The starting design is a 64-residue minibinder whose two helices lie against a bacterial AsnC family transcriptional regulator.

Target: MTIKKIMFNISTKSDYGFIVMLELARRYQDGLVSLSDIAKRRKLSSGYLVQILQPLLKAKLVISKEGKGGGYKLARRPKEISVLEIIEALEGKMDLVKCLKRGKECCAGFAACDAKNIWGIIASDVKNMLGKKMLAGLLKKIKN

Starting design: SNIDEEERMLEREVYRQIRILKKFLRRLKRLHKKSHSGEEREELMMLMMMAINTMKLLRKILIP

In silico complex, binder last:
């Protein structure tokens, strides 16, 4: 696969972002969680963890406090944060029309255009499903 | 409870979507093999990667 033009890559960054969100969800009742605690428990470098936390902070999924006794916590309850919100914070909005270079009007007889239309329907359904899945539901599964 | 039932319904829909994505990926692979346009091939490759990544995401949500 020679193409790295895909704006949507879930396997690496999203994995670590979900790990961080799940850790904060698990400890939601414990107050602020320090950067070093998260880094140690999940075997991540502090530098990489800061990079993962930046988009989560920007999307207001995580809040931080500086200084002694500071740290990170979820901005809302785990049952109030959707998987879609987490993905979009980490990967950008799932506006799949922008991933397609050609519009419908130039698609007559072009096989990729039919595939783009089918993808649009699939992507809409997937986005809706991700909006219905809450972080709390994932938390229940990791205890198995 | 209502929450457990809603989760089971959502999981069924996720498995259904994975099946749809697998069928779509097979169609994309066939179209890519037949295509002679460099631009079309690139777009089909992009769609294939998007389908693959979406299936990976859906599986992660089922079994984090």
């Amino acid at each position: 696969m020679t193409i790295k033009k895909i704006m949507f890559n879930i396997s690496t960054k999203s994995d670590y972002g979900f790990i961080v969100m799940l850790e904060l969800a698990r400890r939601y009742q414990d107050g602020l969680v320090s950067l070093s605690d998260i880094a140690k428990r999940r075997k991540l470098s502090s530098g990489y963890l800061v990079q993962i936390l930046q988009p989560l902070l920007k999307a207001k999924l995580v809040i931080s406090k500086e200084g002694k006794g500071g740290g990170y916590k979820l901005a809302r309850r785990p049952k109030e944060i959707s998987v879609l919100e987490i993905i979009e914070a980490l990967e950008g909005k799932m506006d799949l029309v922008k991933c397609l270079k050609r519009g419908k009007e130039c698609c007559a007889g072009f096989a990729a255009c039919d595939a783009k239309n089918i993808w649009g329907i699939i992507a809409s359904d997937v986005k809706n499903m991700l909006g219905k899945k809450m972080l709390a539901g994932l938390l229940k599964k990791i205890k198995n | 409870s209502n929450i457990d039932e809603e989760e089971r319904m959502l999981e069924r829909e996720v498995y259904r979507q994975i099946r749809i994505l697998k069928k779509f990926l097979r169609r994309l692979k066939r179209l890519h093999k037949k295509s002679h346009s460099g631009e079309e091939r690139e777009e089909l490759m992009m769609l294939m990667m998007m389908a693959i990544n979406t299936m990976k995401l859906l599986r992660k949500i089922l079994i984090p």

The binder's first helix rests on target I118, W119, I122 and M129. Its second runs from target A112, past W119 and V126, to V83 and L130. All structures and binding outcomes here are computed predictions, not measurements.

Each variant alters the current lead, the best design so far. Residues belong to the binder unless identified as the target's.

## Variant 1

What's the likely effect of L31H with L62F?

Result: Likely a gain in binding, and both changes carry forward. At the end of the second helix, L62 offers a backbone hydrogen bond to target K141, whereas F62 lies against target M129, L130 and K133. H31, like the leucine, touches target A111. The ring's new nonpolar contacts plausibly explain the gain, though neither change is tested alone.

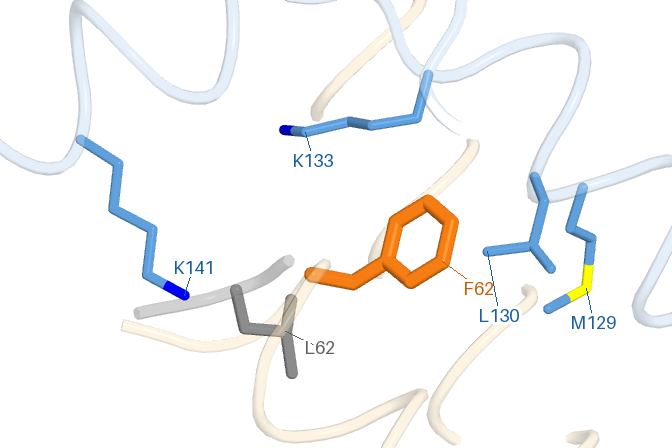
L62F beside target M129, L130, K133 and K141, with the old side chain gray, the new one orange and target residues blue. Dashes in these pictures mark polar contacts in a single prediction; only those that persist from model to model count as bonds in the text.

## Variant 2

Should E40L with I63Q bind worse than the current lead?

Result: Yes, far worse in prediction, with no reliable placement on the target. In the lead, E40 on the second helix hydrogen-bonds to the backbone of target A111 and A112, which a leucine side chain cannot do. I63, in the tail, bonds to target K141 through its backbone, so E40L seems the likelier cause.

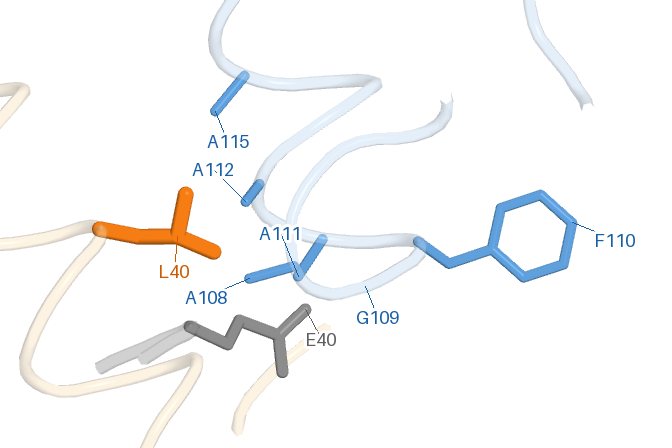
E40L overlaid on the lead's pose, near target G109, A111 and A112.

## Variant 3

Judge E40Y with F62W: does binding drop?

Result: Yes, predicted binding drops sharply, and the pose becomes uncertain. Tyrosine removes the carboxylate that meets the target backbone, while tryptophan may be too large for the site at target M129 and L130. Either could be responsible.

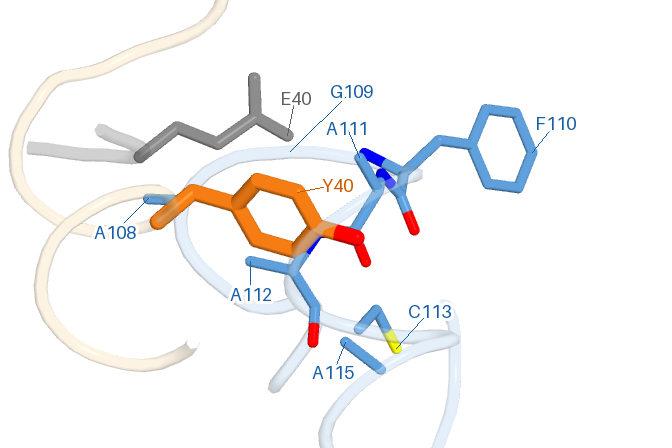
E40Y overlaid on the lead's pose, near target F110, A111 and A112.

## Variant 4

What are Q17L and L47I likely to do?

Result: Likely no real change, so the lead stays. On the first helix, L17 trades a hydrogen bond to target D125 for packing against target D125 and V126. On the second, I47 keeps leucine's contacts with target A115, K116 and W119, as suits a similar nonpolar side chain.

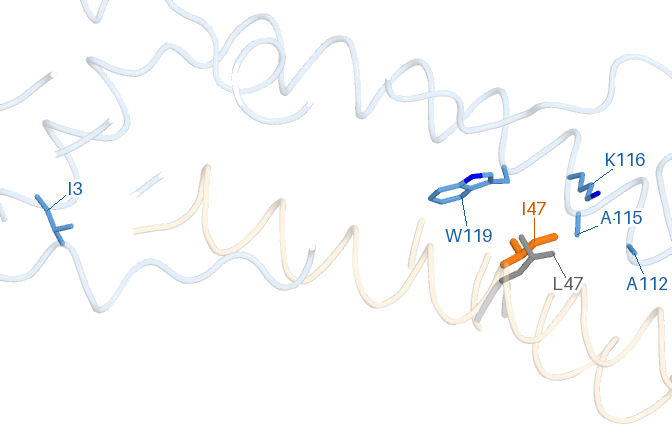
L47I beside target A115, K116 and W119.

## Variant 5

Should T54W with F62Y bind worse than the current lead?

Result: Yes, it is predicted to be far worse, with no convincing complex. In the lead, T54 on the second helix nestles among target F8, W119 and V126, where tryptophan probably lacks room. Y62 also brings a hydroxyl to a largely nonpolar patch.

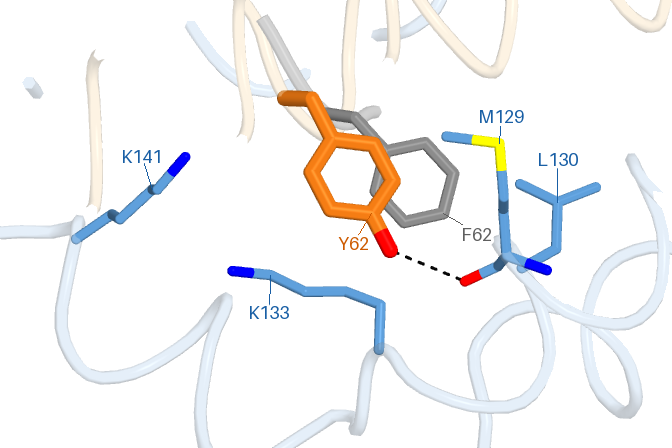
F62Y beside target M129, L130 and K133.

## Variant 6

Judge Y15K with I61V: does binding drop?

Result: No, predicted binding holds steady, and the lead is unchanged. Neither residue at position 15 keeps a steady contact with the target. Late in the second helix, V61 still reaches target V83 and L130 and adds target K133, suggesting that a smaller branched side chain suffices.

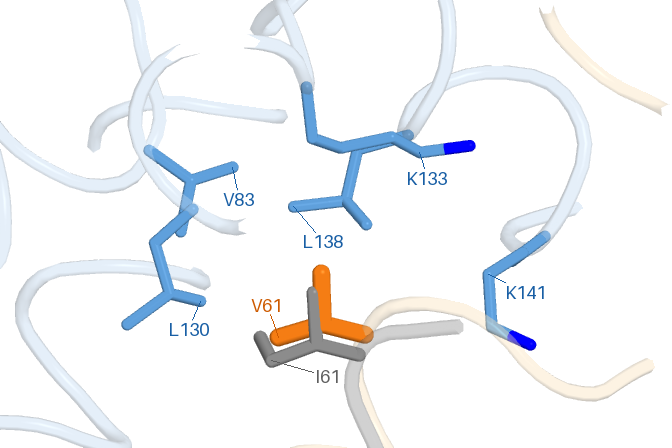
I61V beside target V83, L130 and K133.

## Variant 7

What's the likely effect of M46E with L47I?

Result: Likely little difference, and neither change is kept. In the second helix, E46 reaches target K4, where methionine has no steady partner. I47 holds target A115 and K116 but this time loses target W119. These shifts may be minor or may cancel.

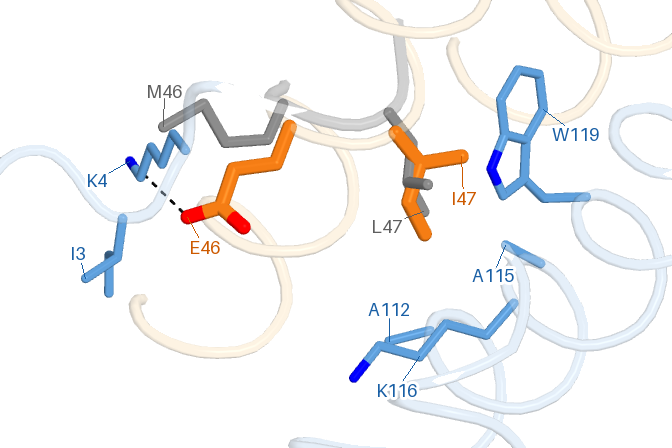
L47I and M46E beside target K4, A115, K116 and W119.

## Variant 8

Should E13W with Q17Y bind worse than the current lead?

Result: Yes, it is expected to bind worse. Both first-helix positions still touch target M129, and Y17 preserves the hydrogen bond to target D125. Elsewhere, T54 loses target W119 while other contacts form, so the contacts give no clear explanation.

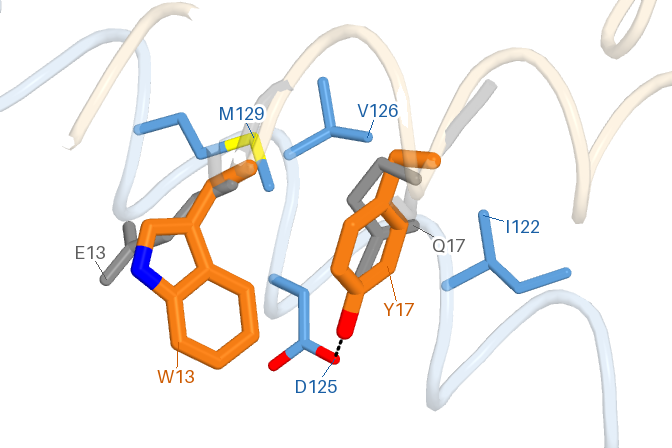
Q17Y and E13W beside target D125 and M129.

## Variant 9

Judge F24R with S37L: does binding drop?

Result: Yes, computed binding falls steeply, leaving no trustworthy pose. In the lead, F24 on the first helix sits among target A115, I118, W119 and I122, a hydrophobic patch ill suited to charged arginine. S37, in the connecting loop, has no lasting target contact, so F24R is the stronger suspect.

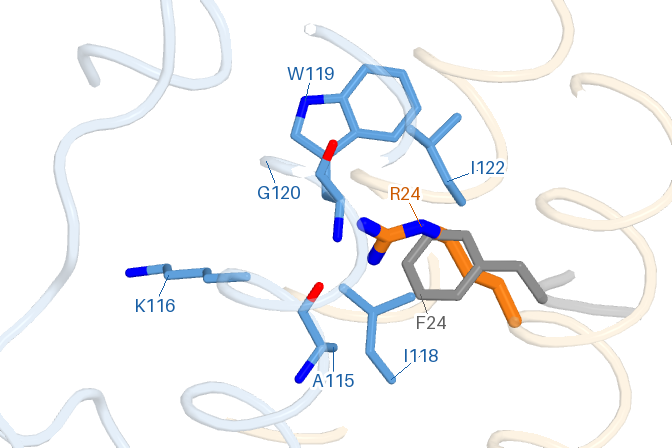
F24R overlaid on the lead's pose, near target A115, I118, W119 and I122.

## Variant 10

What are E7V and E39K likely to do?

Result: Likely a large loss in binding, with no dependable placement. In the lead, E7 on the first helix only grazes target K133 and G137, and E39 on the second touches target A108. Such light contacts do not explain the loss, though making the binder more positive may be unfavorable against this lysine-rich target.

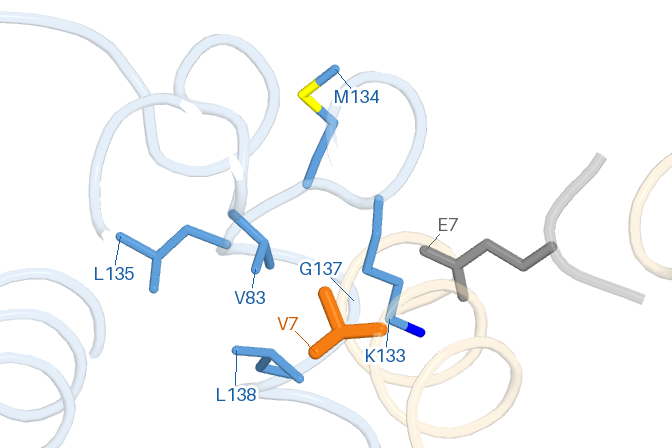
E7V overlaid on the lead's pose, near target K133 and G137.

## Variant 11

Should A51Q with L57V bind worse than the current lead?

Result: Yes, far worse as modelled, and its position is unresolved. In the lead's second helix, A51 just brushes target W119 and L57 rests on target I10. Glutamine may crowd the first site, and valine may fall short of the second.

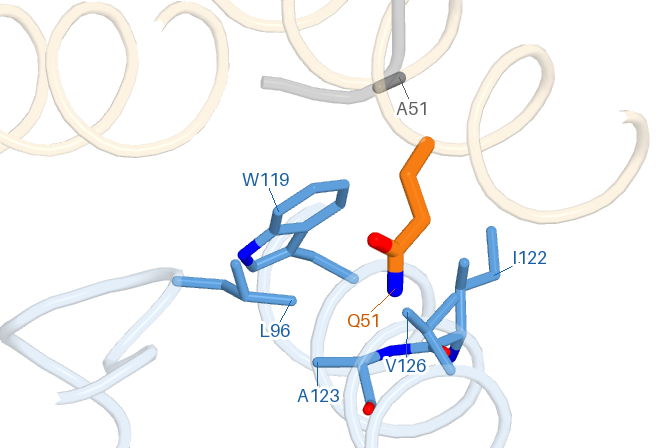
A51Q beside target W119, I122, A123 and V126.

## Variant 12

Judge V14A with H31L: does binding drop?

Result: No, predicted binding climbs, and this becomes the current lead. On the first helix, A14 gives up most of valine's contact with target M129, while the restored L31 still meets target A111. Elsewhere, E7, E43 and L57 gain packing on target K133, K116 and L130 respectively, and Q17 loses target D125 and M129. The smaller alanine may let the helices settle differently, but the two changes are not separated.

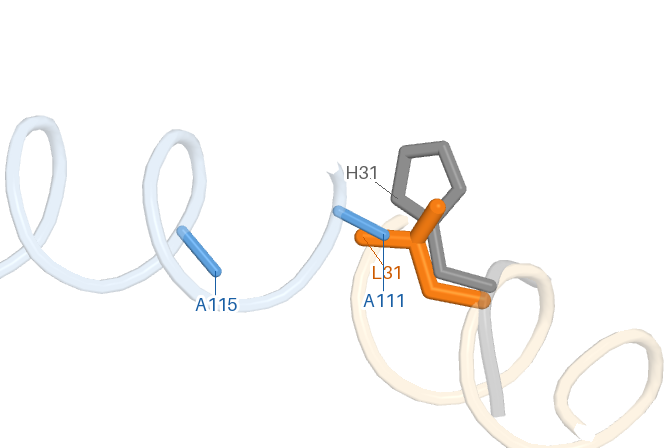
H31L beside target A111 and A115.

## Variant 13

What's the likely effect of E7N with N53G?

Result: Likely no real change, so the lead stands. N7 replaces a salt bridge to target K133 with a hydrogen bond, retaining a polar link. On the second helix, N53 only skims target M7, F8 and N9, so glycine probably has little contact to lose.

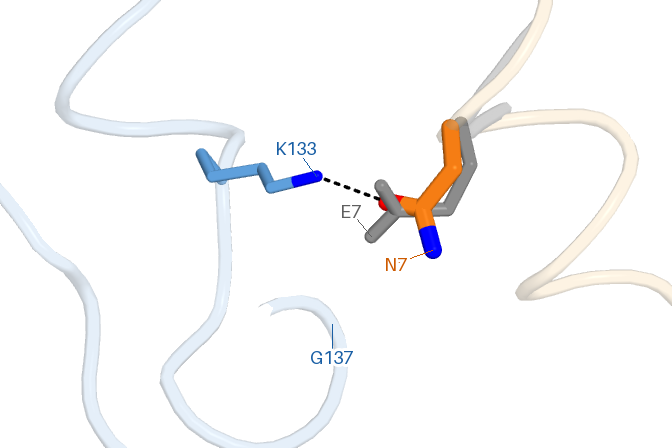
E7N beside target K133 and G137.

## Variant 14

Should L58V with F62R bind worse than the current lead?

Result: Yes, the prediction is far worse. R62 abandons the ring's contacts with target M129, L130 and K133. One turn away, V58 touches target M129 in place of leucine's partner, target V126. Lost hydrophobic packing is a reasonable explanation.

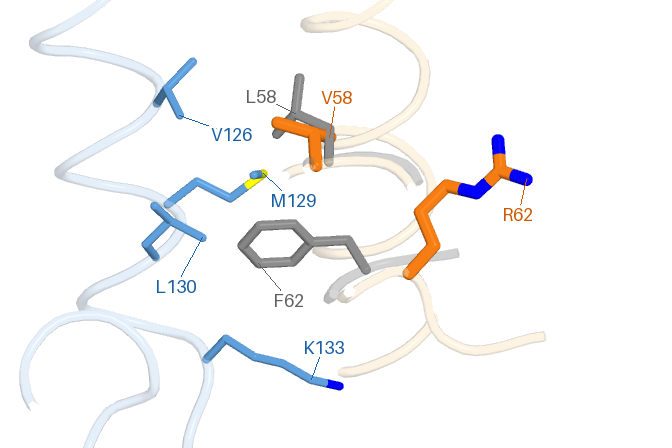
F62R and L58V beside target V126, M129, L130 and K133.

## Variant 15

Judge D4Q with F62Y: does binding drop?

Result: Yes, modelled binding drops. At the start of the first helix, Q4 loses aspartate's salt bridge to target K140. Y62 gains a hydrogen bond to the backbone of target M129 but leaves target L130, and L10 loses target M129 and K133. The new bond apparently fails to repay these losses.

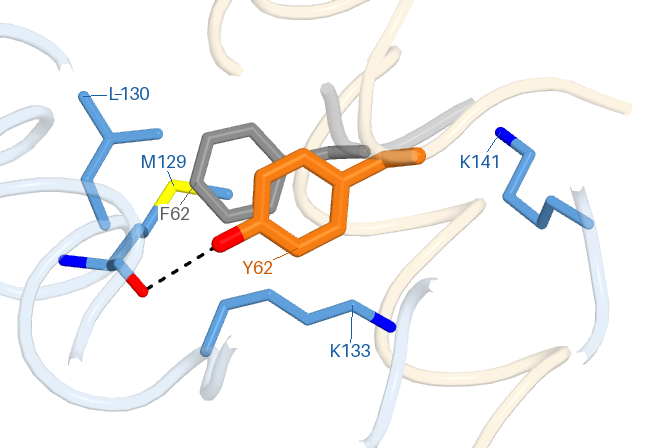
F62Y beside target M129, L130 and K133.

## Variant 16

What are E40N and I61P likely to do?

Result: Likely a large loss in binding, with no credible pose. Asparagine is shorter than glutamate and neutral, so it may miss the backbone of target A112. Proline could distort the helix where I61 meets target V83, L130 and K133.

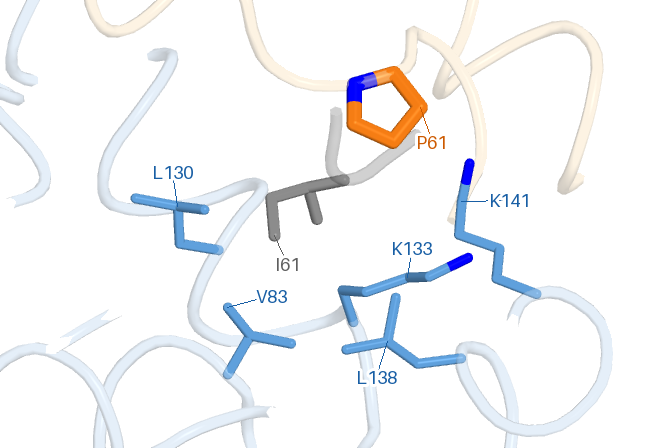
I61P overlaid on the lead's pose, near target V83, L130 and K133.

## Variant 17

Should E40Q with I61W bind worse than the current lead?

Result: Yes, it is predicted to bind worse. Q40 still touches target A112 but loses the hydrogen bond to its backbone. W61 keeps target V83, reaches target F18 and L138 and makes a backbone hydrogen bond with target K133, yet leaves target L130. Neighboring I63 loses its bond to target K141. Either the missing charge or the added bulk could matter.

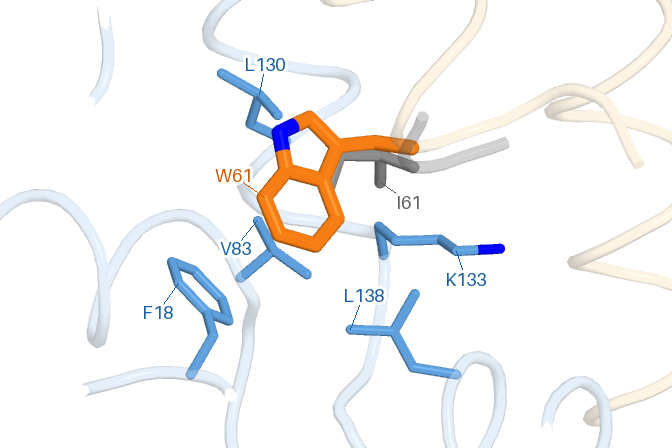
I61W beside target F18, V83, L130, K133 and L138.

## What the predictions favor

The best design overall is variant 12: SNIDEEERMLEREAYRQIRILKKFLRRLKRLHKKSHSGEEREELMMLMMMAINTMKLLRKIFIP

It differs from the start only by V14A and L62F, yet its predicted binding is far better and its interface is confidently modelled.

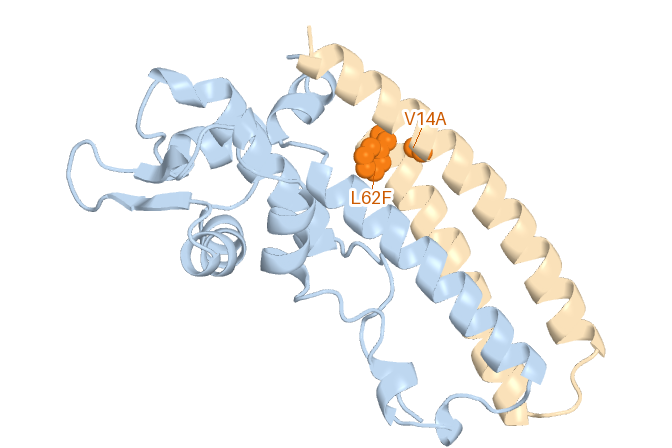
The final complex, with the target pale blue, the binder pale orange and the side chains from V14A and L62F as orange spheres.

The predictions favor a hydrophobic binder face. F24 and L47 cover the patch around target W119, while L57, L58, I61 and F62 cover the region around target V126, M129 and L130. Phenylalanine is the best-supported choice at 24 and 62, with alanine at 14 alongside. Isoleucine at 47 and valine at 61 are tolerated.

Around this face, acidic side chains suit the target. E40 bonds to the backbone of target A112, and every variant replacing it fares worse. D4, E7 and E43 pair with target lysines, although asparagine can serve at 7.

Because the changes come in pairs, individual warnings remain inferences. The predictions argue against arginine on the hydrophobic patches, extra bulk at 51, 54, 61 or 62, shorter side chains at 57 or 58, proline at 61, and removing several of the binder's negative charges at once.